# Side-chain changes in a minibinder against a flavoprotein domain-containing protein

This site on a flavoprotein domain-containing protein mixes greasy surface with charge. Isoleucine, leucine, phenylalanine and methionine side chains lie among lysines, and a loop between strands offers exposed backbone. A binder has to cover the nonpolar surface while leaving the polar groups either a partner or access to water.

Target sequence: MTNILIGATGSIAAIKIPLLVDFFQKHANINVKVVLTESAHFFVKDMEIHCPVYREQDEWNEWKKISDPILHIELRNWADIMVIAPLDANTLGKLANGLCDNLLTCVLRAWDVSKPVVACPAMNTSMWHHPFTAKHLQVLESVLDYKIIQPISKKLACGDTGIGAMAESQYISDYVLEMIDGKVLAGLTVEDVNK

Starting binder, a helical protein of 84 residues: GLSQDEKENFVEIAEELKEVYPNATDKELARELKEFYPNITFAEIRELRDLAAKYLGSPVFRFIYELTLALIEVNKEEEAEEGQ

Predicted structure:
């Protein structure tokens, strides 16, 4: 059983979270949970998501006693893989600087570095080309060892195309599933085989 | 008028909704769009329609064009229900 935690942040691409969840749910050995930032919740609205969904207010509402579980610790411990889809420019900057001011960023600030994180950026083309975007992505890749799925082209109001749309939901699903399959094969490492 | 960013956001939201609801009619998608733009004016819808009309060679802008027509219909229905 592989536990996938999806973190969705404030991008229009968050509308696609129900589709991404359904792609993972096709696999009997996969469990899915979603954490929404408040900005992501705006885009998801009342859409049906076929897994447990958590928001910032769930942490505060659940912690009434000293013995009560801390939600971001529970989610971190439960998850085998984090998929940040979409990763907006704001949360990208927070992660690159170690900020943890909401449920999702607290999960990630306490994340076990041995567990993979796949990040799927989504932002308007001007933000994508901003120098901080490249700088922050370099931190995620080089310091935090995140796997980045590059954004794709979208139509601009001038009729041209520009980079900034989140990768296709099917592509993200396939990437993560191959990573899971690769981890199973890597569990039979040269070390394990040659002991 | 709508800024370039606002026009691009509209197009992207419409495309994402179509991907999530591939069998939805244009009118059903227009109702979903009203959740994102509850106060969109007829002038703003016409602005988006006119943008799409410039690029009808693109399947995306053909879809946006038809969707703006449906959105006009939804707005008219809402005004009629309000008695205005």
């Amino acid at each position: 059983m592989t536990n996938i935690l999806i973190g969705a942040t404030g991008s229009i691409a968050a509308i696609k979270i129900p589709l991404l969840v359904d792609f993972f749910q096709k696999h009997a050995n996969i469990n899915v949970k979603v954490v929404l930032t408040e900005s992501a919740h705006f885009f998801v609205k009342d859409m049906e998501i076929h897994c447990p969904v958590y928001r910032e207010q769930d942490e505060w509402n659940e912690w009434k006693k000293i013995s009560d579980p801390i939600l971001h610790i529970e989610l971190r411990n439960w998850a085998d893989i984090m998929v940040i889809a979409p990763l907006d420019a704001n949360t990208l900057g927070k992660l690159a600087n170690g900020l943890c001011d909401n449920l999702l960023t607290c999960v990630l600030r306490a994340w076990d570095v041995s567990k993979p994180v796949v990040a799927c950026p989504a932002m308007n083309t001007s933000m994508w080309h901003h120098p901080f975007t490249a700088k922050h992505l370099q931190v995620l890749e080089s310091v935090l060892d995140y796997k980045i799925i590059q954004p794709i082209s979208k139509k601009l109001a001038c009729g041209d195309t520009g980079i900034g749309a989140m990768a296709e939901s099917q592509y993200i699903s396939d990437y993560v599933l191959e990573m899971i399959d690769g981890k199973v094969l890597a569990g039979l490492t040269v070390e394990d085989v040659n002991k | 008028g709508l800024s370039q960013d606002e026009k691009e956001n509209f197009v992207e939201i419409a495309e994402e909704l179509k991907e999530v609801y591939p069998n939805a009619t244009d009118k059903e998608l227009a109702r979903e769009l009203k959740e994102f733009y509850p106060n969109i004016t007829f002038a703003e819808i016409r602005e988006l329609r006119d943008l799409a009309a410039k690029y009808l060679g693109s399947p995306v802008f053909r879809f946006i064009y038809e969707l703006t027509l449906a959105l006009i219909e939804v707005n008219k229905e809402e005004e009629a229900e309000e008695g205005q």

The binder's first helix lies against target I12, I15, K16 and L19 and reaches target K154, L156 and A157. Binder Y21 and F36 meet the target around F43 to M47, while binder L51, Y55 and V60 face the target stretch from K155 to G159.

All structures here are modelled and all effects on binding computed, not measured. Each design makes one change to the baseline, the best design up to that point.

## N to D at position 9

Binder N9, in the first helix, rests against target I12. With this change, the binder ends up with weaker predicted binding, and the starting design remains the baseline. The variant cannot be placed reliably on the target. Aspartate is about the size of asparagine, so the likely cost is a negative charge beside a nonpolar side chain.

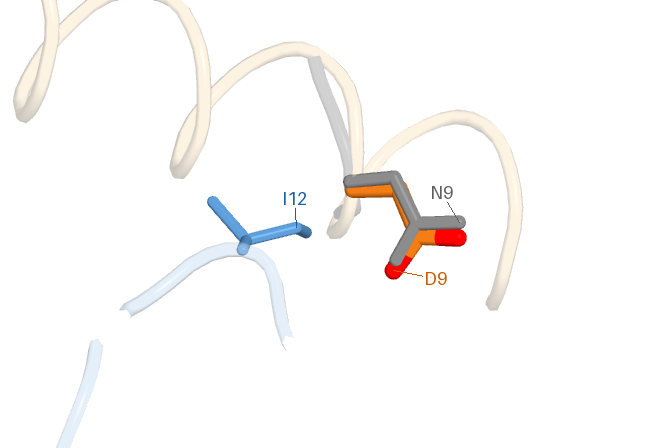
N to D at position 9 near target I12, with the old side chain gray, the new one orange and target residues blue. Throughout, dashed lines are the polar contacts of just the one model drawn; only those that persist from model to model count as bonds in the text.

## I to T at position 13

Binder I13, a turn further along, nestles against target I12 and I15. Predicted affinity after the change is sharply reduced, so I13 stays. No trustworthy binding arrangement emerges. Threonine is smaller and carries a hydroxyl, which probably makes it a poor cover for the target's isoleucines.

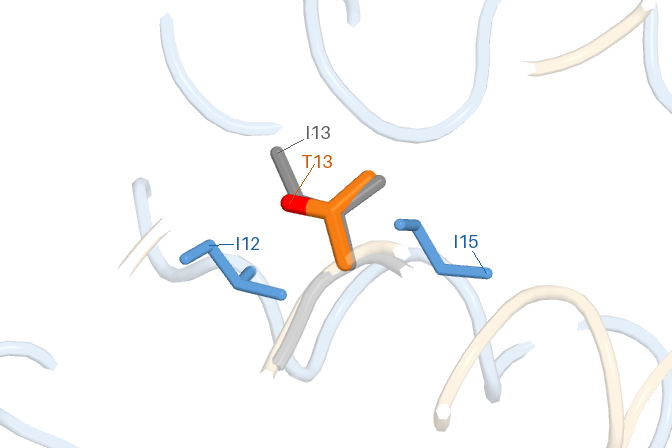
I to T at position 13, overlaid on the earlier design's pose, with target I12 and I15.

## E to D at position 8

Binder E8, early in the first helix, touches target L156 and A157 and hydrogen bonds to the A157 backbone. Modelled engagement of the target intensifies, and the D8 design becomes the baseline. Aspartate keeps the hydrogen bond and the L156 contact but gives up the packing against A157. Nearby, binder E12 now lies against its salt-bridge partner, target K154. The shorter side chain may make the same hydrogen bond with less flexibility to lose.

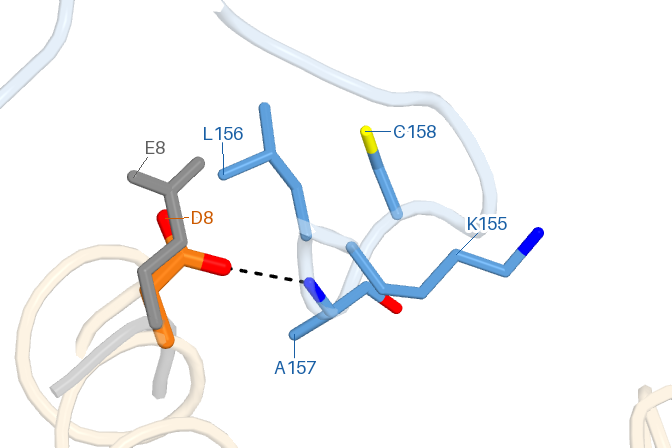
E to D at position 8, with target K155, L156, A157 and C158.

## E to G at position 19

Binder E19, late in the first helix, contacts target K16 and L19 and forms a salt bridge with that lysine. My read of the prediction is probably a large loss in affinity, and E19 is retained. The variant's position on the target is uncertain. Glycine removes both the charge and the contact surface, and it tends to loosen helices, so any of these could contribute.

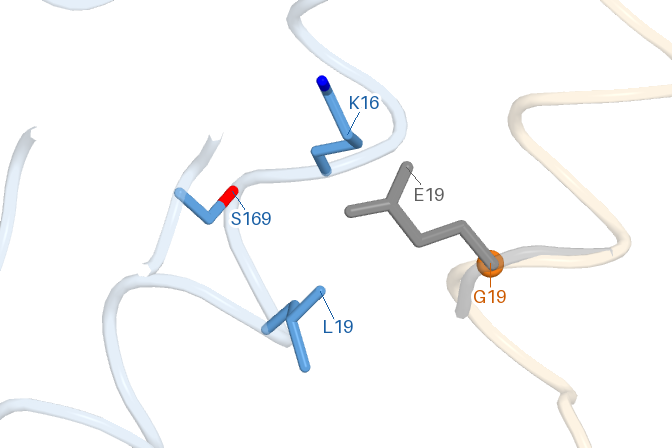
E to G at position 19, overlaid on the earlier design's pose, with target K16, L19 and S169.

## E to M at position 12

Binder E12, in the first helix, lies against target I12 and K154 and pairs with the lysine's charge. Introduced here, methionine is a major setback for predicted binding, and the baseline stands. There is no dependable model of the bound variant. Methionine offers a long nonpolar chain but no charge, which suggests that the salt bridge matters.

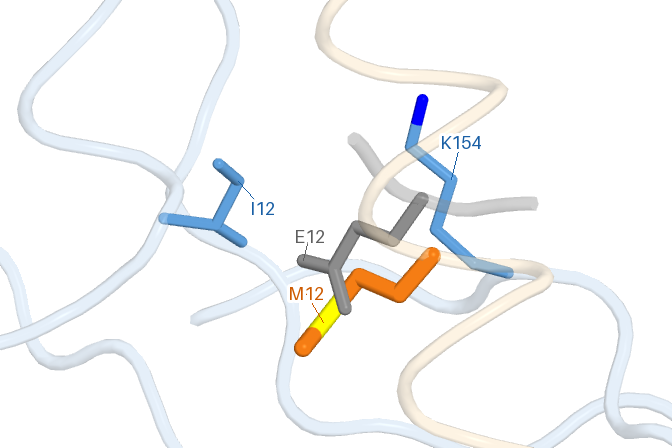
E to M at position 12, with target I12 and K154.

## Y to T at position 21

Binder Y21, in the loop after the first helix, leans on target M47. It seems from the modelling that threonine here is highly unfavorable to binding, so Y21 stays. The variant finds no convincing placement. A short, branched side chain probably cannot replace the broad face that an aromatic ring presents to methionine.

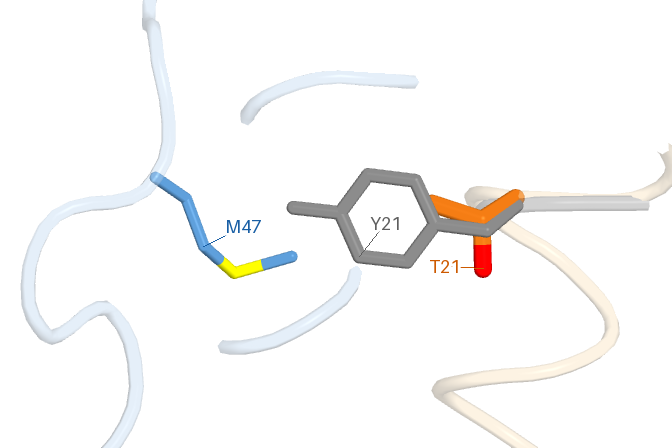
Y to T at position 21, overlaid on the earlier design's pose, with target M47.

## E to Y at position 35

Binder E35, in the second helix, only grazes target K45. With tyrosine, the binder is predicted to end up binding worse, and the change is dropped. Y35 contacts target F42 and K45 and hydrogen bonds to the F42 backbone. Elsewhere, binder V11 gains target A157, and binder E16 and F36 gain target I12. However, binder N9 loses target I12, and binder I13 and E16 lose target I15. The new contacts may come at the price of a less well seated first helix.

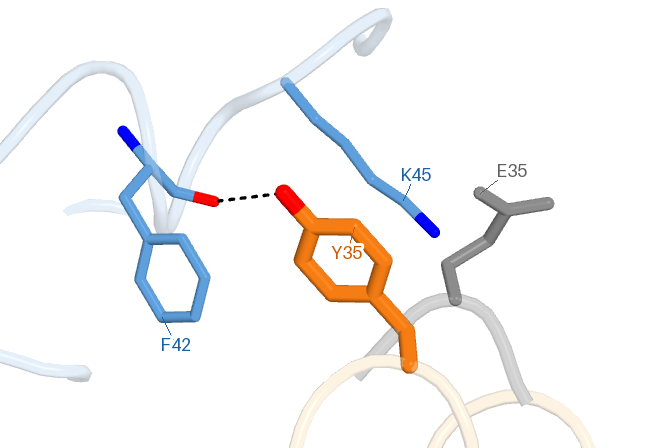
E to Y at position 35, with target F42 and K45.

## Y to L at position 21

This change replaces binder Y21, the ring against target M47, with an aliphatic side chain. Computed affinity is greatly reduced, and the baseline keeps tyrosine. The resulting complex is too uncertain to interpret. Taken with threonine, leucine suggests that hydrophobicity alone is insufficient and that the ring's reach or flat shape counts.

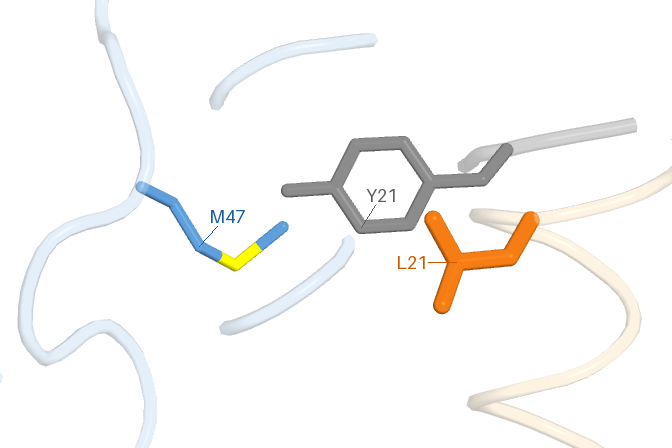
Y to L at position 21, with target M47.

## E to Y at position 12

Here a ring replaces binder E12, which touches target I12 and forms a salt bridge with target K154. Predicted engagement wanes steeply, so E12 remains. No reliable bound arrangement is found. Bulk may play a part, but tyrosine and methionine both lack the negative charge, which is the simpler explanation.

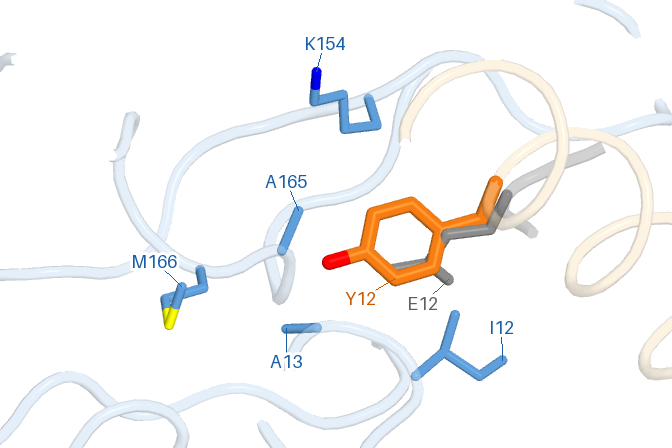
E to Y at position 12, with target I12, A13, K154, A165 and M166.

## V to Y at position 60

Binder V60, in the fourth helix, sits against target K155. I read the computed result as a probable loss in affinity, and valine stays. Y60 still touches that lysine and binder V11 gains target A157, but binder F61 loses its contact with K155. The large ring may disturb how its neighbor fits against the lysine.

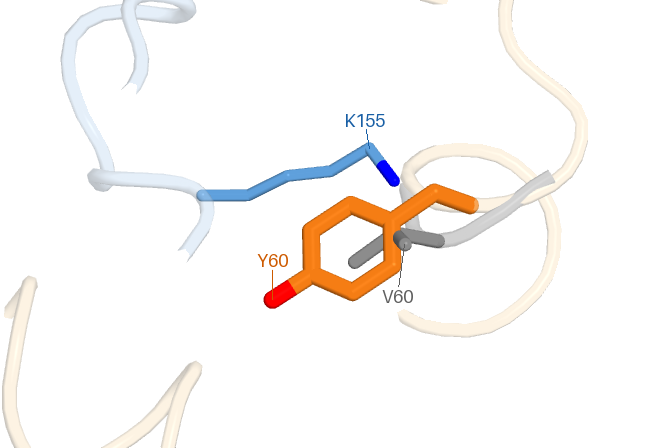
V to Y at position 60, with target K155.

## S to D at position 58

Binder S58, in the loop before the fourth helix, makes only glancing contact with target K155. Introduced into this binder, aspartate is an improvement for predicted binding, and it joins D8 in the baseline. D58 forms a salt bridge with K155, and binder V20 picks up target L19. The gain plausibly comes from giving a nearby lysine an oppositely charged partner.

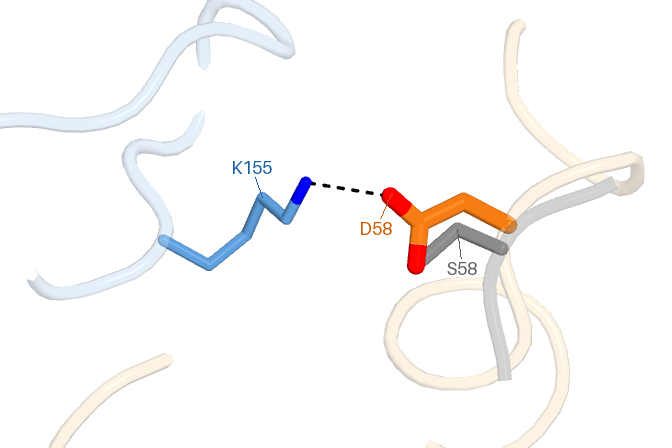
S to D at position 58, with target K155.

## E to A at position 16

Binder E16, in the first helix, touches target I15 and K16 and forms a salt bridge with the latter. Alanine, placed in the baseline, seems favorable to modelled binding, and it is carried forward with D8 and D58. A16 still touches I15 and K16 without the salt bridge, while binder V20 loses target K16 and L19.

These contacts do not explain the gain. Alanine favors helices and avoids holding a polar group beside target I15. The lost bridge may also be dispensable because binder E19 pairs with the same lysine.

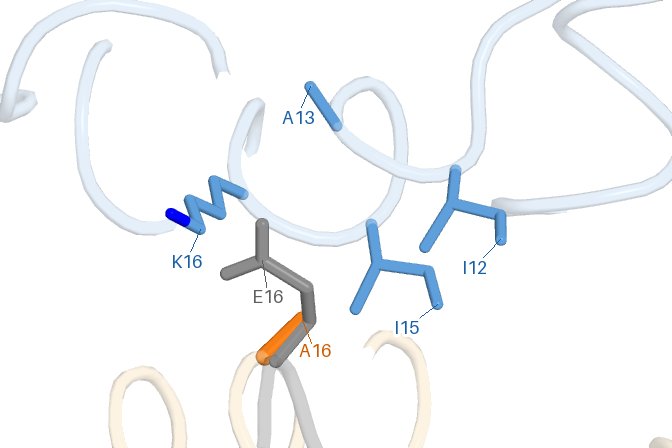
E to A at position 16, with target I12, A13, I15 and K16.

## V to T at position 60

Binder V60, against target K155, has a methyl group exchanged for a hydroxyl. The binder is expected to end up binding about as well as before, and the baseline keeps valine. T60 preserves the lysine contact. Set beside tyrosine, this suggests that compact shape matters more here than strict hydrophobicity.

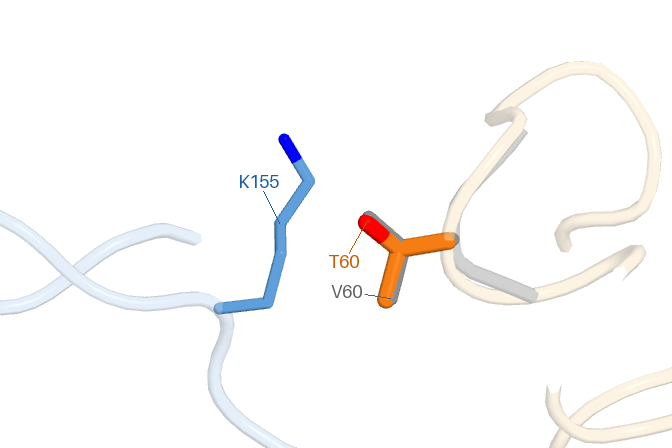
V to T at position 60, with target K155.

## A to Q at position 16

Binder A16 offers just a methyl group to target I15 and K16. Predicted affinity after the change to glutamine is reduced, so A16 stays. Q16 touches the same residues, and binder V20 regains target L19, leaving no obvious cause in the contacts. Since glutamine and glutamate both trail alanine, the drawback may be a long polar side chain, charged or not.

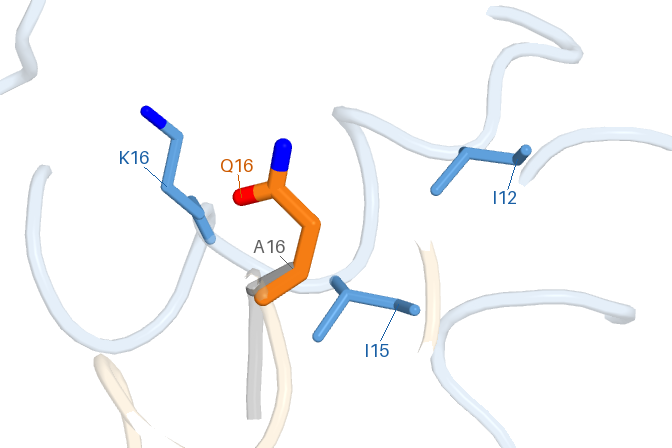
A to Q at position 16, with target I12, I15 and K16.

## Y to W at position 21

This change enlarges the ring of binder Y21, which rests on target M47. Modelled engagement persists essentially unchanged, and tyrosine stays in the baseline. W21 keeps the methionine contact. Alongside threonine and leucine, this points to a need for an aromatic face, with tyrosine's hydroxyl apparently optional.

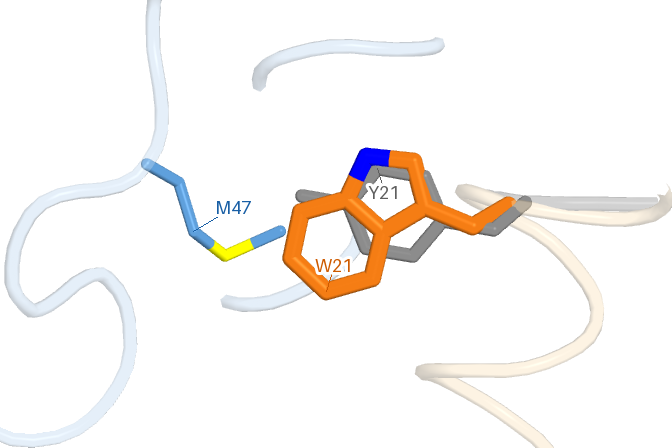
Y to W at position 21, with target M47.

## Y to W at position 55

Binder Y55, in the loop after the third helix, covers target C158 and G159 and hydrogen bonds to the C158 backbone. My read is probably no real difference in predicted affinity, and Y55 is kept. W55 covers the same residues without the hydrogen bond. Either that bond contributes little or the larger ring makes up for it.

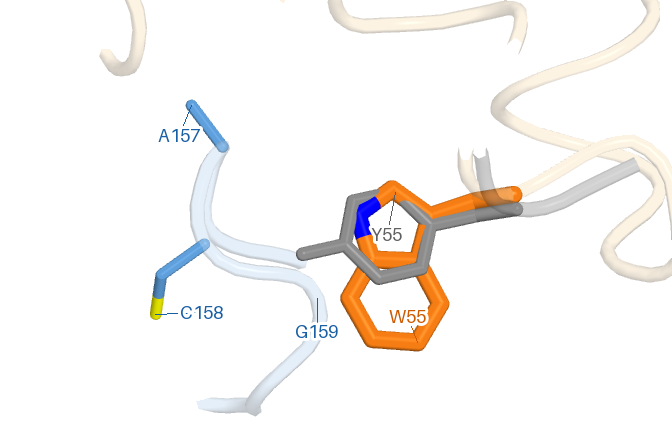
Y to W at position 55, with target A157, C158 and G159.

## Q to V at position 4

Binder Q4, near the start of the first helix, just brushes target A157 and C158. Introduced here, valine is a neutral change for computed binding, and the baseline is unaltered. V4 makes no consistent contact with the target, so this position probably lies at the margin of the interface.

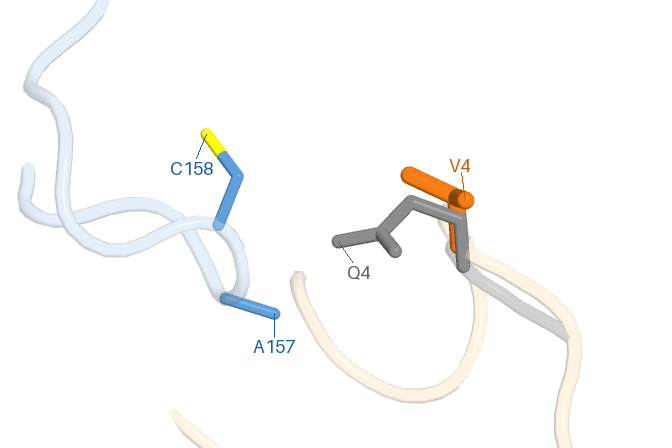
Q to V at position 4, with target A157 and C158.

## E to D at position 8, E to A at position 16 and S to D at position 58

The best design overall combines these three changes. It is predicted to bind far better than the starting design, and its interface is modelled with confidence.

Its sequence: GLSQDEKDNFVEIAEALKEVYPNATDKELARELKEFYPNITFAEIRELRDLAAKYLGDPVFRFIYELTLALIEVNKEEEAEEGQ

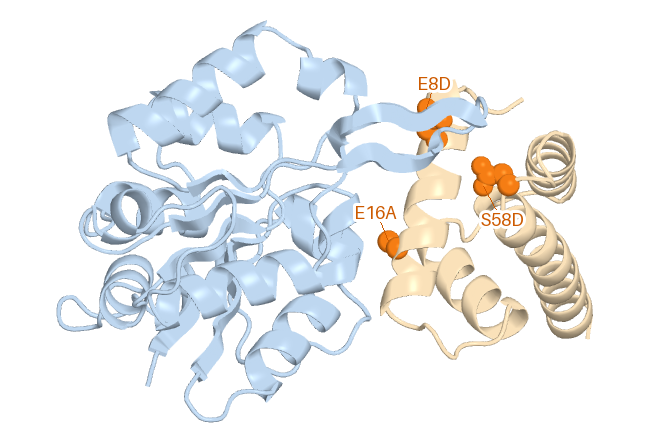
The whole final complex, with the target pale blue, the binder pale orange and the side chains that differ from the start as orange spheres.

## What this target wants from a binder

The predictions favor a closely fitted first helix over target I12 and I15, with a substantial nonpolar side chain at binder position 13, neutral asparagine over aspartate at 9, and alanine over a long polar residue at 16. They also favor an aromatic ring at binder position 21 against target M47. Tyrosine and tryptophan serve about equally there, as they do at binder position 55 over target C158 and G159.

Around that nonpolar surface, they favor well-placed acids: binder E12 for target K154, binder E19 for target K16, binder D58 for target K155, and the short binder D8 for the backbone of target A157. Binder position 60 does best with a compact side chain such as valine or threonine.

The largest predicted losses come from replacing binder E12 with an uncharged residue, E19 with glycine, I13 with threonine, or Y21 with a nonaromatic residue. Tyrosine at binder position 35 or 60 is also disfavored, and in both cases added contacts arrive with the loss of existing ones. The predictions favor additions that leave the rest of the interface well seated.